Recognition of a halobacterial output domain by an antibody Fv

An aspartate near the end of a helix marks this site, which spans the acidic helix, a short loop and the neighbouring strands. The target is a halobacterial output domain-containing protein from Natrialbaceae, possibly a single domain of it. Every structure and binding effect described here is computed rather than measured.

Target sequence: MTNTDPRSPAERMDSFAAEVDTLDGAAATSHDREVSVTVVEKESNLSVDLRSVFETATRYGMVAFDGDAASNKAELHFKPADVVFDGDYDV

Starting Fv: VH: QVQLVQSGAEVKKPGSSVKVSCKASGGSFNYQTISWVRQAPGQGLEYLGYIFPNVDKTNYNEKFKGRVTITADKSTSTAYMELSSLRSEDTAVYYCARAGSYGASGYGPFDVWGQGTMVTVSS VL: DVVMTQSPLSLPVTLGQPASISCRSSQSVDKSLGYTDLNWFQQRPGQSPRRLIYKISNRDSGVPDRFSGSGSGTDFTLKISRVEAEDVGVYYCMQADFKRFTFGQGTKLEIK

The two are predicted to dock like this:
């Protein structure tokens, strides 16, 4: 995919989280090995709000590896696509 | 350590515009939101808007939409807030403040503030 | 938008006594990330605001432990266990729901 944004995996995670925080109805926290993202349906359906998050993830080279969704909320976990942690696999 | 240094005080006439600068040092300017907050004499804090410099994304308080423009120059790590059609009610100290995500390199909203810029609008 | 309402707006306190400031939001402040982004700021006379508390109850570095935050849902409280002269100033709560920042009106703490 792409690595056109911050050079280190940690910088990509922090930068991804910061940009997700600017998206409507979304919030993110950067951790050591992942970024956790919450998306809450606001004025559009959840799938539209999630598209913005996944488009951002693509720009930062991030992939989702876990998640849960309800009728008006999704909780997602992203990791750098080009980094394999112990026990991790690309999705 | 992140620091935000603002431009100096300004005296303006009604109907004119003011542009206040906020230079960041010691941080990752492109990936942190720079917000603007003002405080009229003896009054509370009032949020104006922010910019996320990496993609020039802005958000404005609806009360000021149409009069406020926030920009960033990534090459100088400087954000700007311009307020047009000034009125006496716009007399205030204008602050910039950093708002980052919680996490390894960010400490959440408004953890660092500039020193403030007094803007006086008088006829 | 979320409206933050503080009480009292003016708080005269005797040195060494406790102080309590209330902040109420017009709707729940919840990011659903296991925390609520409710913050407290102190502004001493003639100074820029300084963050004291983030995520309801976490003190920023260098903030004395006599300051504590609590609350949930729509009701939040900042407490000062023993007011000192340096605590004079105005205190603001702020919610940061999805970076839509909203401040309370402020509470002016005075020594009487």
């Amino acid at each position: 995919m792409t690595n056109t944004d911050p050079r280190s995996p940690a910088e990509r995670m922090d930068s991804f989280a910061a940009e997700v925080d600017t998206l409507d109805g979304a919030a993110a926290t950067s951790h050591d090995r992942e970024v956790s993202v919450t998306v809450v349906e606001k004025e559009s359906n959840l799938s539209v709000d999630l598209r913005s998050v996944f488009e951002t993830a693509t720009r930062y080279g991030m992939v989702a590896f876990d998640g849960d969704a309800a009728s008006n909320k999704a909780e997602l976990h992203f990791k750098p696509a080009d980094v394999v942690f112990d026990g991790d696999y690309d999705v | 350590q992140v620091q935000l240094v603002q431009s100096g005080a300004e005296v303006k006439k009604p109907g004119s515009s003011v542009k206040v600068s906020c230079k960041a040092s010691g941080g990752s300017f492109n990936y942190q939101t720079i917000s603007w907050v003002r405080q009229a004499p003896g009054q509370g804090l009032e949020y104006l808007g922010y910019i996320f410099p990496n993609v020039d994304k802005t958000n404005y308080n609806e009360k000021f939409k149409g009069r406020v423009t926030i920009t960033a120059d990534k090459s100088t790590s400087t954000a700007y807030m311009e307020l047009s059609s000034l009125r006496s009610e716009d007399t205030a100290v204008y602050y910039c403040a950093r708002a980052g995500s919680y996490g390894a390199s960010g400490y959440g909203p408004f953890d660092v503030w500039g020193q403030g810029t007094m803007v006086t609008v008088s006829s | 938008d979320v409206v933050m309402t503080q009480s009292p707006l003016s708080l005269p306190v005797t040195l060494g006594q406790p102080a309590s400031i209330s902040c109420r939001s017009s709707q729940s402040v919840d990011k659903s990330l296991g925390y609520t982004d409710l913050n407290w700021f102190q502004q001493r006379p003639g100074q820029s605001p300084r963050r004291l508390i983030y995520k309801i109850s976490n003190r920023d570095s260098g903030v004395p432990d006599r300051f504590s935050g609590s609350g949930s849902g729509t009701d939040f409280t900042l407490k000062i266990s023993r007011v000192e002269a340096e605590d004079v100033g105005v205190y603001y709560c702020m919610q940061a729901d999805f970076k839509r920042f909203t401040f309370g009106q402020g509470t002016k703490l005075e020594i009487k």

Numbering is sequential along each chain. Antibody residues are labelled heavy-chain or light-chain, and unlabelled ones belong to the target. Initially the aspartate, Asp21, accepts a hydrogen bond from heavy-chain Ser101, while heavy-chain Phe52 lies on the helix and light-chain Phe98 on the strands. Each variant is compared with its parent, the best design so far.

Variant 1. Heavy-chain Tyr102 to Arg replaces a ring that grazes Thr29 and Ser30, and light-chain Arg100 to Lys alters the salt-bridge partner of Asp24. The pair is predicted to be damaging and is dropped. No reliable pose emerges, so the cause is unclear.

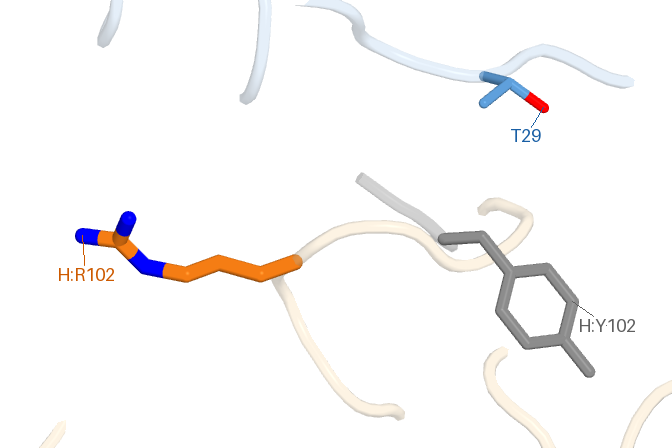
Heavy-chain Tyr102 to Arg near Thr29, overlaid on the parent's pose, with the old side chain gray, the new one orange and the target blue. Here and below, any dashes link polar atoms that lie close in one sampled model; only those that persist from model to model count as bonds in the text.

Variant 2. Heavy-chain Phe52 to Tyr and heavy-chain Val55 to Tyr both lie in CDR-H2, where the phenylalanine covers Ala18, Glu19 and Thr22 and the valine meets Glu19. Predicted to be severely damaging, the mutations are discarded. The complex cannot be modelled with confidence, though the added bulk may crowd the helix.

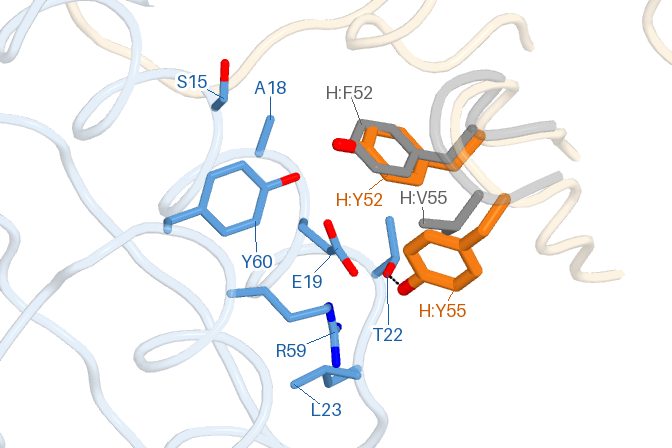
Heavy-chain Phe52 to Tyr and heavy-chain Val55 to Tyr beside Ala18, Glu19, Thr22 and Tyr60.

Variant 3. Heavy-chain Ser105 to Pro accompanies light-chain Ser32 to Phe. The first serine brushes Asp14, the second Thr38 and Lys73. The result is predicted to be severely damaging, and the parent stands. No dependable structure is obtained. Proline could restrict CDR-H3, or the new ring could fit poorly.

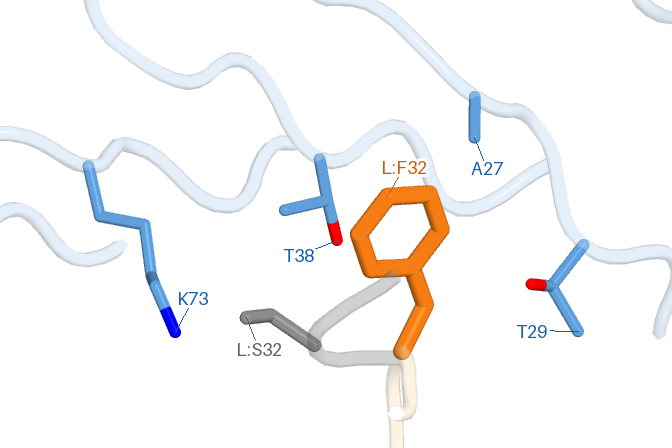
Light-chain Ser32 to Phe near Ala27, Thr29, Thr38 and Lys73.

Variant 4. Heavy-chain Tyr107 to Asn and light-chain Ala96 to Arg change positions in CDR-H3 and CDR-L3 that lack steady target contact. This variant is predicted to be advantageous and becomes the parent. In a shifted pose, the arginine forms a salt bridge with Asp21 and a hydrogen bond to the Ala28 backbone, while the asparagine just reaches Asp14. Heavy-chain Tyr50 gains a hydrogen bond to the Asp21 backbone. Giving the aspartate a charged partner plausibly helps, although neither mutation is tested alone.

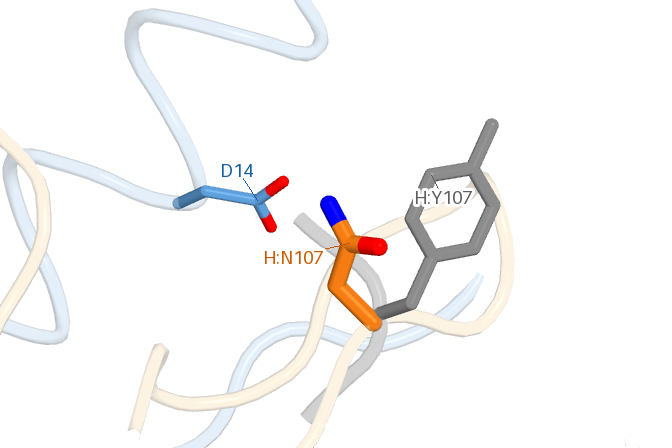
Heavy-chain Tyr107 to Asn near Asp14, with the earlier antibody overlaid on the new pose.

Variant 5. Heavy-chain Tyr50 to Thr replaces the side chain bonded to the Asp21 backbone, and heavy-chain Tyr102 to Lys replaces one now skimming Asp14 and His31. Together they are predicted to be severely damaging, and neither is kept. The binding mode is uncertain, but threonine is probably too short to preserve that hydrogen bond.

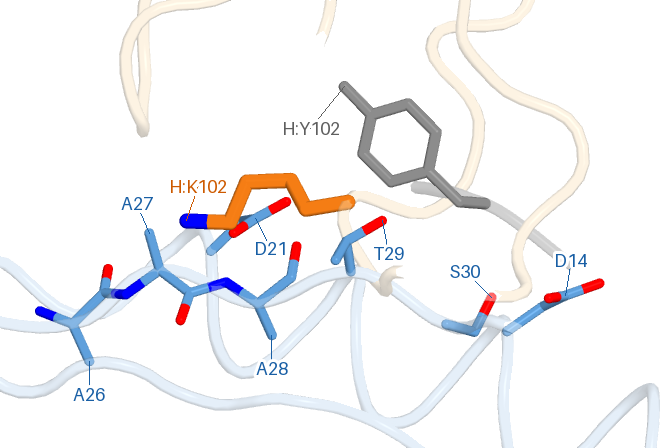
Heavy-chain Tyr102 to Lys on the parent's pose, with Asp14, Asp21, Thr29 and Ser30.

Variant 6. Heavy-chain Asn54 to Phe and heavy-chain Ala104 to Arg enlarge residues in marginal contact, the former with Glu19 and Tyr60, the latter with Asp14 and Ser30. The parent is retained, since the change is predicted to be severely damaging. No convincing pose is found. Lightly engaged positions may still lack room for large side chains.

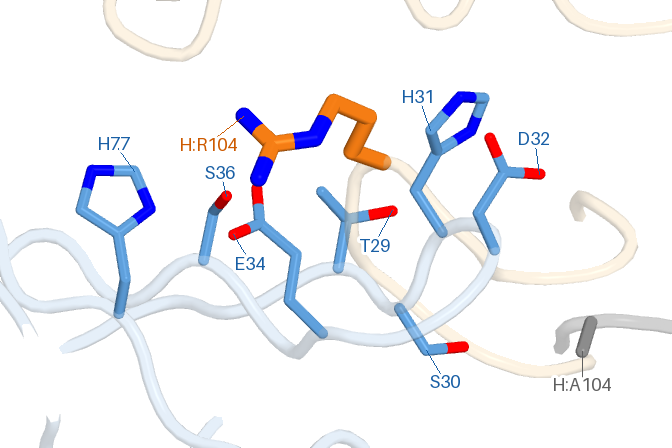
Heavy-chain Ala104 to Arg on the parent's pose, near Ser30, His31, Asp32 and Glu34.

Variant 7. Light-chain Ser32 to Phe is combined with light-chain Lys99 to Asn. The serine's backbone hydrogen-bonds to Thr38, while the lysine rests on Asp24 and bonds to the backbone of Asp21, Leu23 and Ala26. The combination is predicted to be damaging and is set aside. The pose moves, leaving the phenylalanine against Val40 and the asparagine against Thr22, bonded to its backbone. A short, neutral amide probably substitutes poorly for lysine among the carbonyls at the helix end.

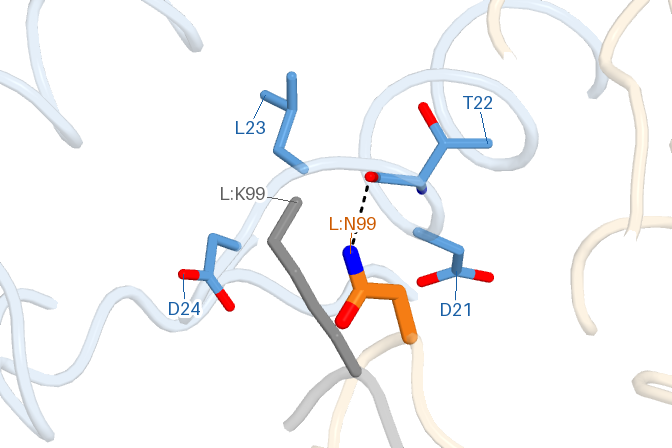
Light-chain Lys99 to Asn beside Asp21 through Asp24, with the parent overlaid on the new pose.

Variant 8. Heavy-chain Lys57 to Arg changes a residue lying against Thr22, and heavy-chain Ala99 to Arg one with no persistent contact. The pair is predicted to be strongly advantageous and is carried forward. Heavy-chain Arg57 adds a salt bridge to Glu19 and a hydrogen bond to Thr22, despite the target's nearby Arg59. Heavy-chain Arg99 lies on Ala18 and pairs with Asp21. Long, cationic side chains appear to suit this acidic helix, though their separate contributions are unknown.

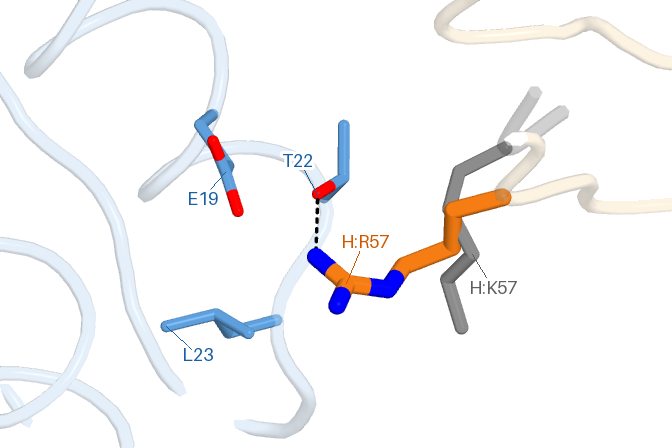
Heavy-chain Lys57 to Arg with Glu19, Thr22 and Leu23.

Variant 9. Heavy-chain Tyr31 to Val removes a CDR-H1 ring that hydrogen-bonds to Asp5 and contacts Pro6, Ser15 and Tyr60. Heavy-chain Val55 to Leu lengthens a neighbour of Glu19. The effect is predicted to be severely damaging, so the parent remains. In the altered pose, leucine still meets Glu19, but the new valine reaches only Ser15. Loss of the broad aromatic surface is the likelier cause.

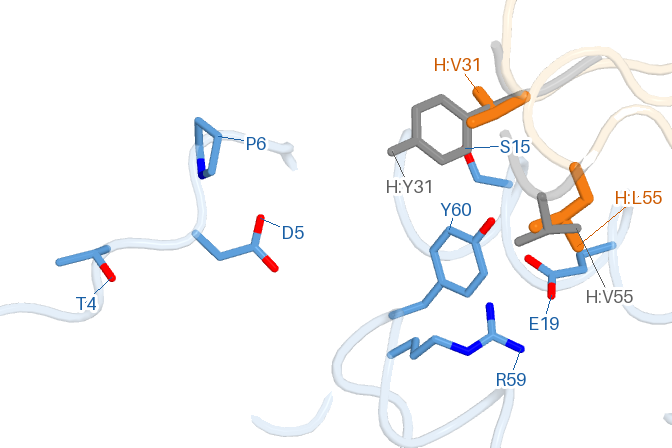
Heavy-chain Tyr31 to Val and heavy-chain Val55 to Leu with Asp5, Pro6, Ser15, Glu19 and Tyr60.

Variant 10. Heavy-chain Phe52 to Lys puts a charge where the ring covers Ala18, Glu19 and Thr22, and heavy-chain Arg57 to His replaces a partner of Glu19 and Thr22. These mutations are predicted to be severely damaging and are abandoned. The antibody cannot be placed reliably. Lysine presumably loses the ring's packing, while histidine, shorter and mostly neutral, is unlikely to sustain the salt bridge.

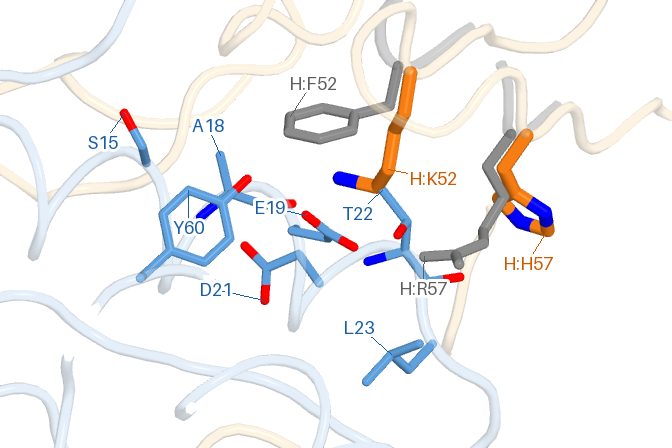
Heavy-chain Phe52 to Lys and heavy-chain Arg57 to His on the parent's pose, beside Ala18, Glu19 and Thr22.

Variant 11. Heavy-chain Asn107 to Gln and light-chain Gly34 to Asp extend residues that only graze Ser30 and Thr38, respectively. Predicted to be advantageous, this variant becomes the parent. The glutamine lies along Thr29 and Ser30 and bonds to the Ser30 backbone. The aspartate settles against Ala27 and Ala28 and hydrogen-bonds to Thr29, Ser36 and Thr38. Polar contacts with these hydroxyl-rich strands seem to outweigh the aspartate's proximity to Glu75.

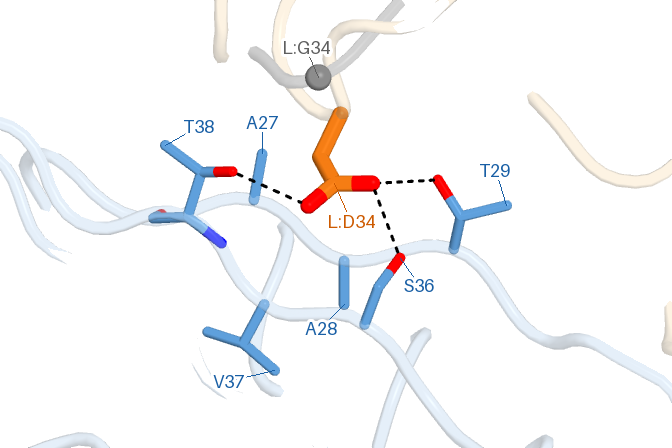
Light-chain Gly34 to Asp with Ala27, Ala28, Thr29, Ser36 and Thr38.

Variant 12. Heavy-chain Tyr102 to Arg returns, alongside light-chain Arg96 to Lys. The tyrosine now spans Ser30, His31 and Asp32, hydrogen-bonding to Asp32 and, through its backbone, to Asp14. The light-chain arginine pairs with Asp21. The exchange is predicted to be tolerated, with no clear gain, and the parent is kept. The new arginine covers the same surface and forms a salt bridge with Asp32, while lysine preserves the bridge to Asp21. Each apparently fills its predecessor's role, so the loss in variant 1 may reflect its light-chain mutation or the earlier pose.

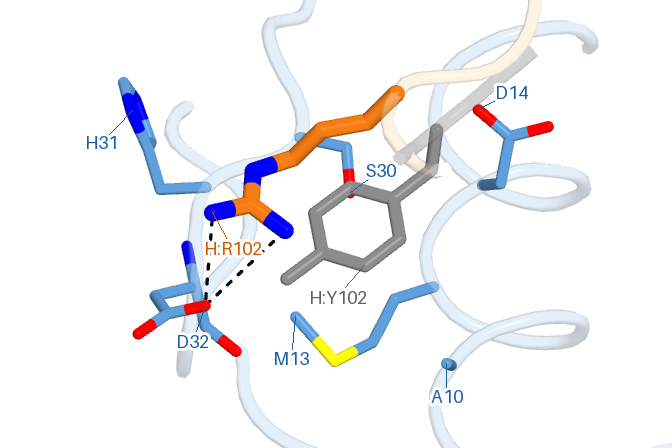
Heavy-chain Tyr102 to Arg with Asp14, Ser30, His31 and Asp32.

Variant 13. Heavy-chain Val55 to Lys alters a contact with Glu19, and heavy-chain Tyr102 to Lys replaces the ring spanning Ser30 through Asp32. This pairing is predicted to be damaging and is not adopted. The pose shifts, with heavy-chain Lys55 still on Glu19 but close to Arg59, and heavy-chain Lys102 keeping only its backbone bond to Asp14. Both repulsion and lost packing may contribute, since lysine lacks the flat group that tyrosine and arginine share.

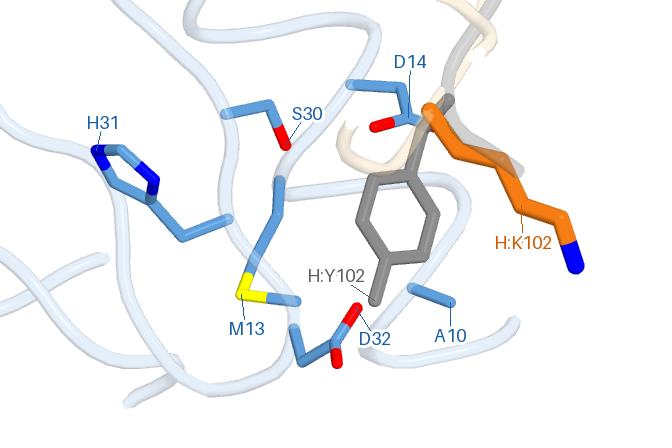
Heavy-chain Tyr102 to Lys with Asp14, Ser30, His31 and Asp32.

Variant 14. Heavy-chain Tyr50 to Arg replaces a ring resting on Thr22, and heavy-chain Gln107 to Leu removes the amide engaging Thr29 and Ser30. The outcome is predicted to be damaging, leaving the parent in place. The new arginine pairs with Asp21, but heavy-chain Arg57 loses its bridge to Glu19 and heavy-chain Arg99 its bridge to Asp14. Leucine touches Ser30 without hydrogen-bonding. Another partner for Asp21 apparently fails to repay these losses.

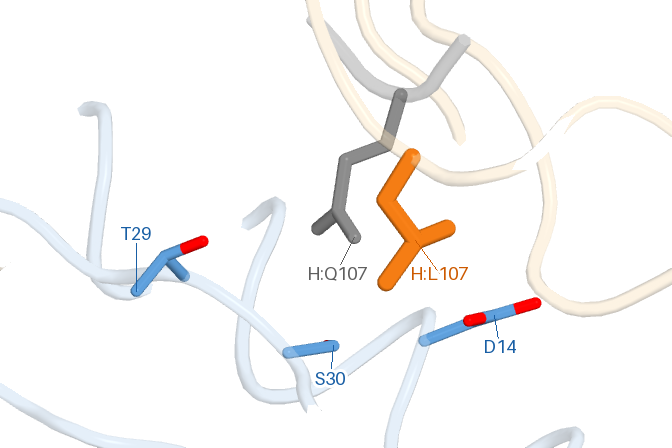
Heavy-chain Gln107 to Leu near Asp14, Thr29 and Ser30.

Variant 15. Heavy-chain Ser101 to Asn enlarges a residue now brushing Asp14, while light-chain Tyr35 to Ser trims one packed against Thr38 and Val40. The variant is predicted to be severely damaging and is discarded. The new serine makes no steady contact, the asparagine makes only glancing ones, and the displaced heavy chain loses bonds to Asp14. The missing ring, the larger amide or both may unsettle the pose.

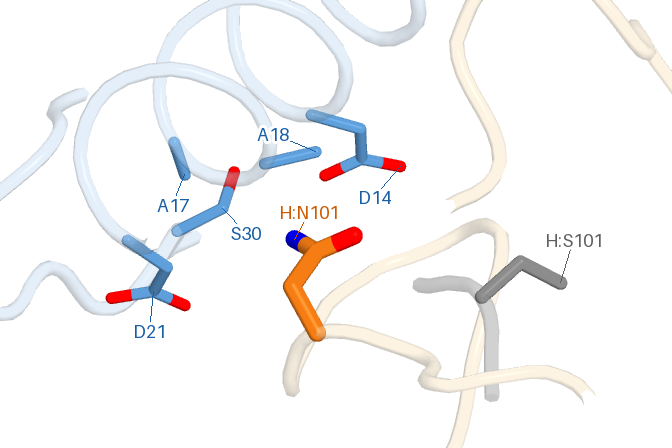
Heavy-chain Ser101 to Asn near Asp14, Ala17, Ala18 and Asp21, with the parent overlaid on the new pose.

Variant 16. Light-chain Ser32 to Phe and light-chain Lys99 to Asn recur on the present parent. Here the serine has no stable contact, and the lysine bonds to the Thr22 backbone and pairs with Asp24. Again predicted to be damaging, the mutations are dropped. The phenylalanine finds no partner and the asparagine merely rests on Thr22, which suggests that losing the lysine's interactions is the main cost.

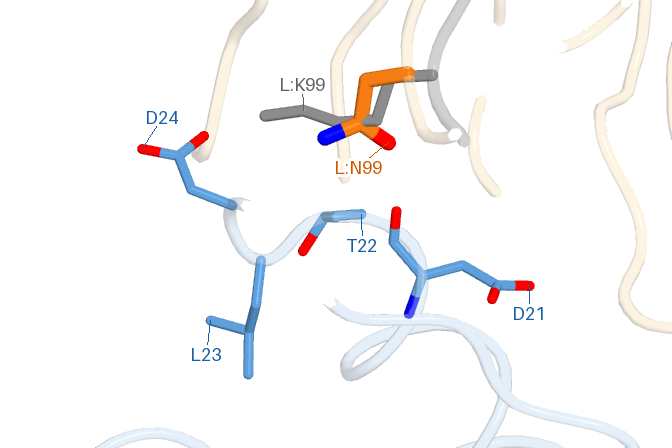
Light-chain Lys99 to Asn with Asp21, Thr22, Leu23 and Asp24.

Variant 17. Heavy-chain Phe52 to Tyr adds a hydroxyl to the ring on Ala18, Glu19 and Thr22, and light-chain Arg96 to Asp reverses a charge paired with Asp21. The combination is predicted to be severely damaging, and the parent stands. The tyrosine keeps its packing and gains hydrogen bonds to Glu19 and Tyr60, but the aspartate makes no lasting contact. The pose shifts, and heavy-chain salt bridges to Asp14 and Glu19 disappear. Charge reversal is the likelier cause, although the tyrosine, also present in variant 2, cannot be cleared.

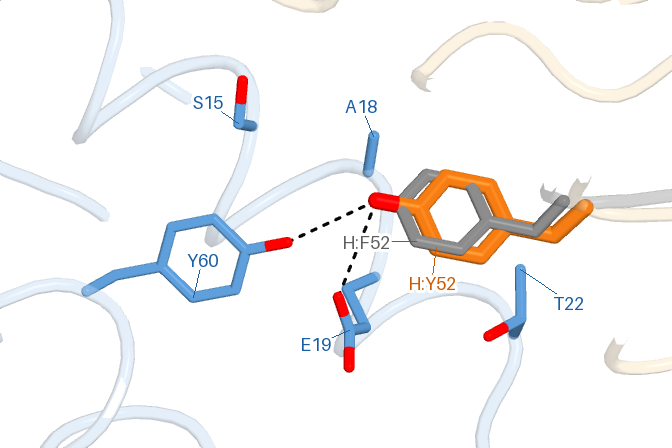
Heavy-chain Phe52 to Tyr with Ala18, Glu19, Thr22 and Tyr60.

The best design overall is variant 11. Relative to the start, it carries the heavy-chain mutations Lys57 to Arg, Ala99 to Arg and Tyr107 to Gln, and the light-chain mutations Gly34 to Asp and Ala96 to Arg. Together they are predicted to be strongly advantageous, and the interface is modelled with confidence.

Final Fv: VH: QVQLVQSGAEVKKPGSSVKVSCKASGGSFNYQTISWVRQAPGQGLEYLGYIFPNVDRTNYNEKFKGRVTITADKSTSTAYMELSSLRSEDTAVYYCARRGSYGASGQGPFDVWGQGTMVTVSS VL: DVVMTQSPLSLPVTLGQPASISCRSSQSVDKSLDYTDLNWFQQRPGQSPRRLIYKISNRDSGVPDRFSGSGSGTDFTLKISRVEAEDVGVYYCMQRDFKRFTFGQGTKLEIK

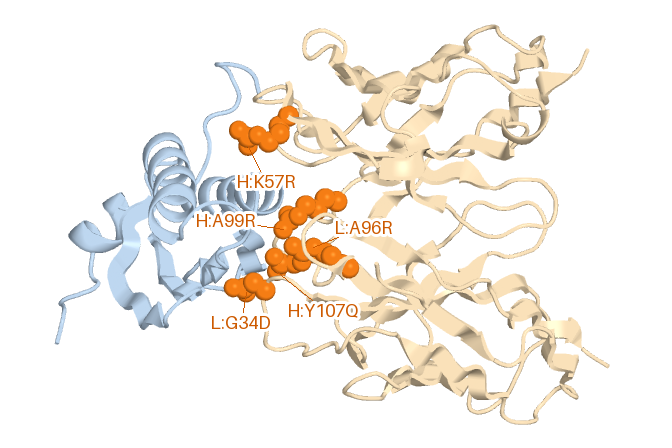
The final complex, with the target pale blue, the antibody pale orange and side chains that differ from the start as orange spheres.

Against this target, the predictions favor long, positive side chains placed where they can reach the acids of the helix and adjoining loop. Heavy-chain Arg99 serves Asp14 and Asp21, heavy-chain Arg57 serves Glu19, and light-chain Lys99 serves Asp24. Light-chain position 96 can meet Asp21 with either arginine or lysine. Along the strands, the preference is for hydrogen-bonding groups, as at heavy-chain Gln107 and light-chain Asp34.

The predictions also favor keeping flat surfaces around these polar contacts: heavy-chain Tyr31, heavy-chain Tyr50 and heavy-chain Phe52 on the helix, light-chain Tyr35 on the strands, and tyrosine or arginine at heavy-chain position 102. They disfavor shrinking those rings, enlarging heavy-chain Val55, placing an acid opposite Asp21, and adding positive charge at the expense of existing contacts. Because every variant changes two residues, each single-position preference remains an inference.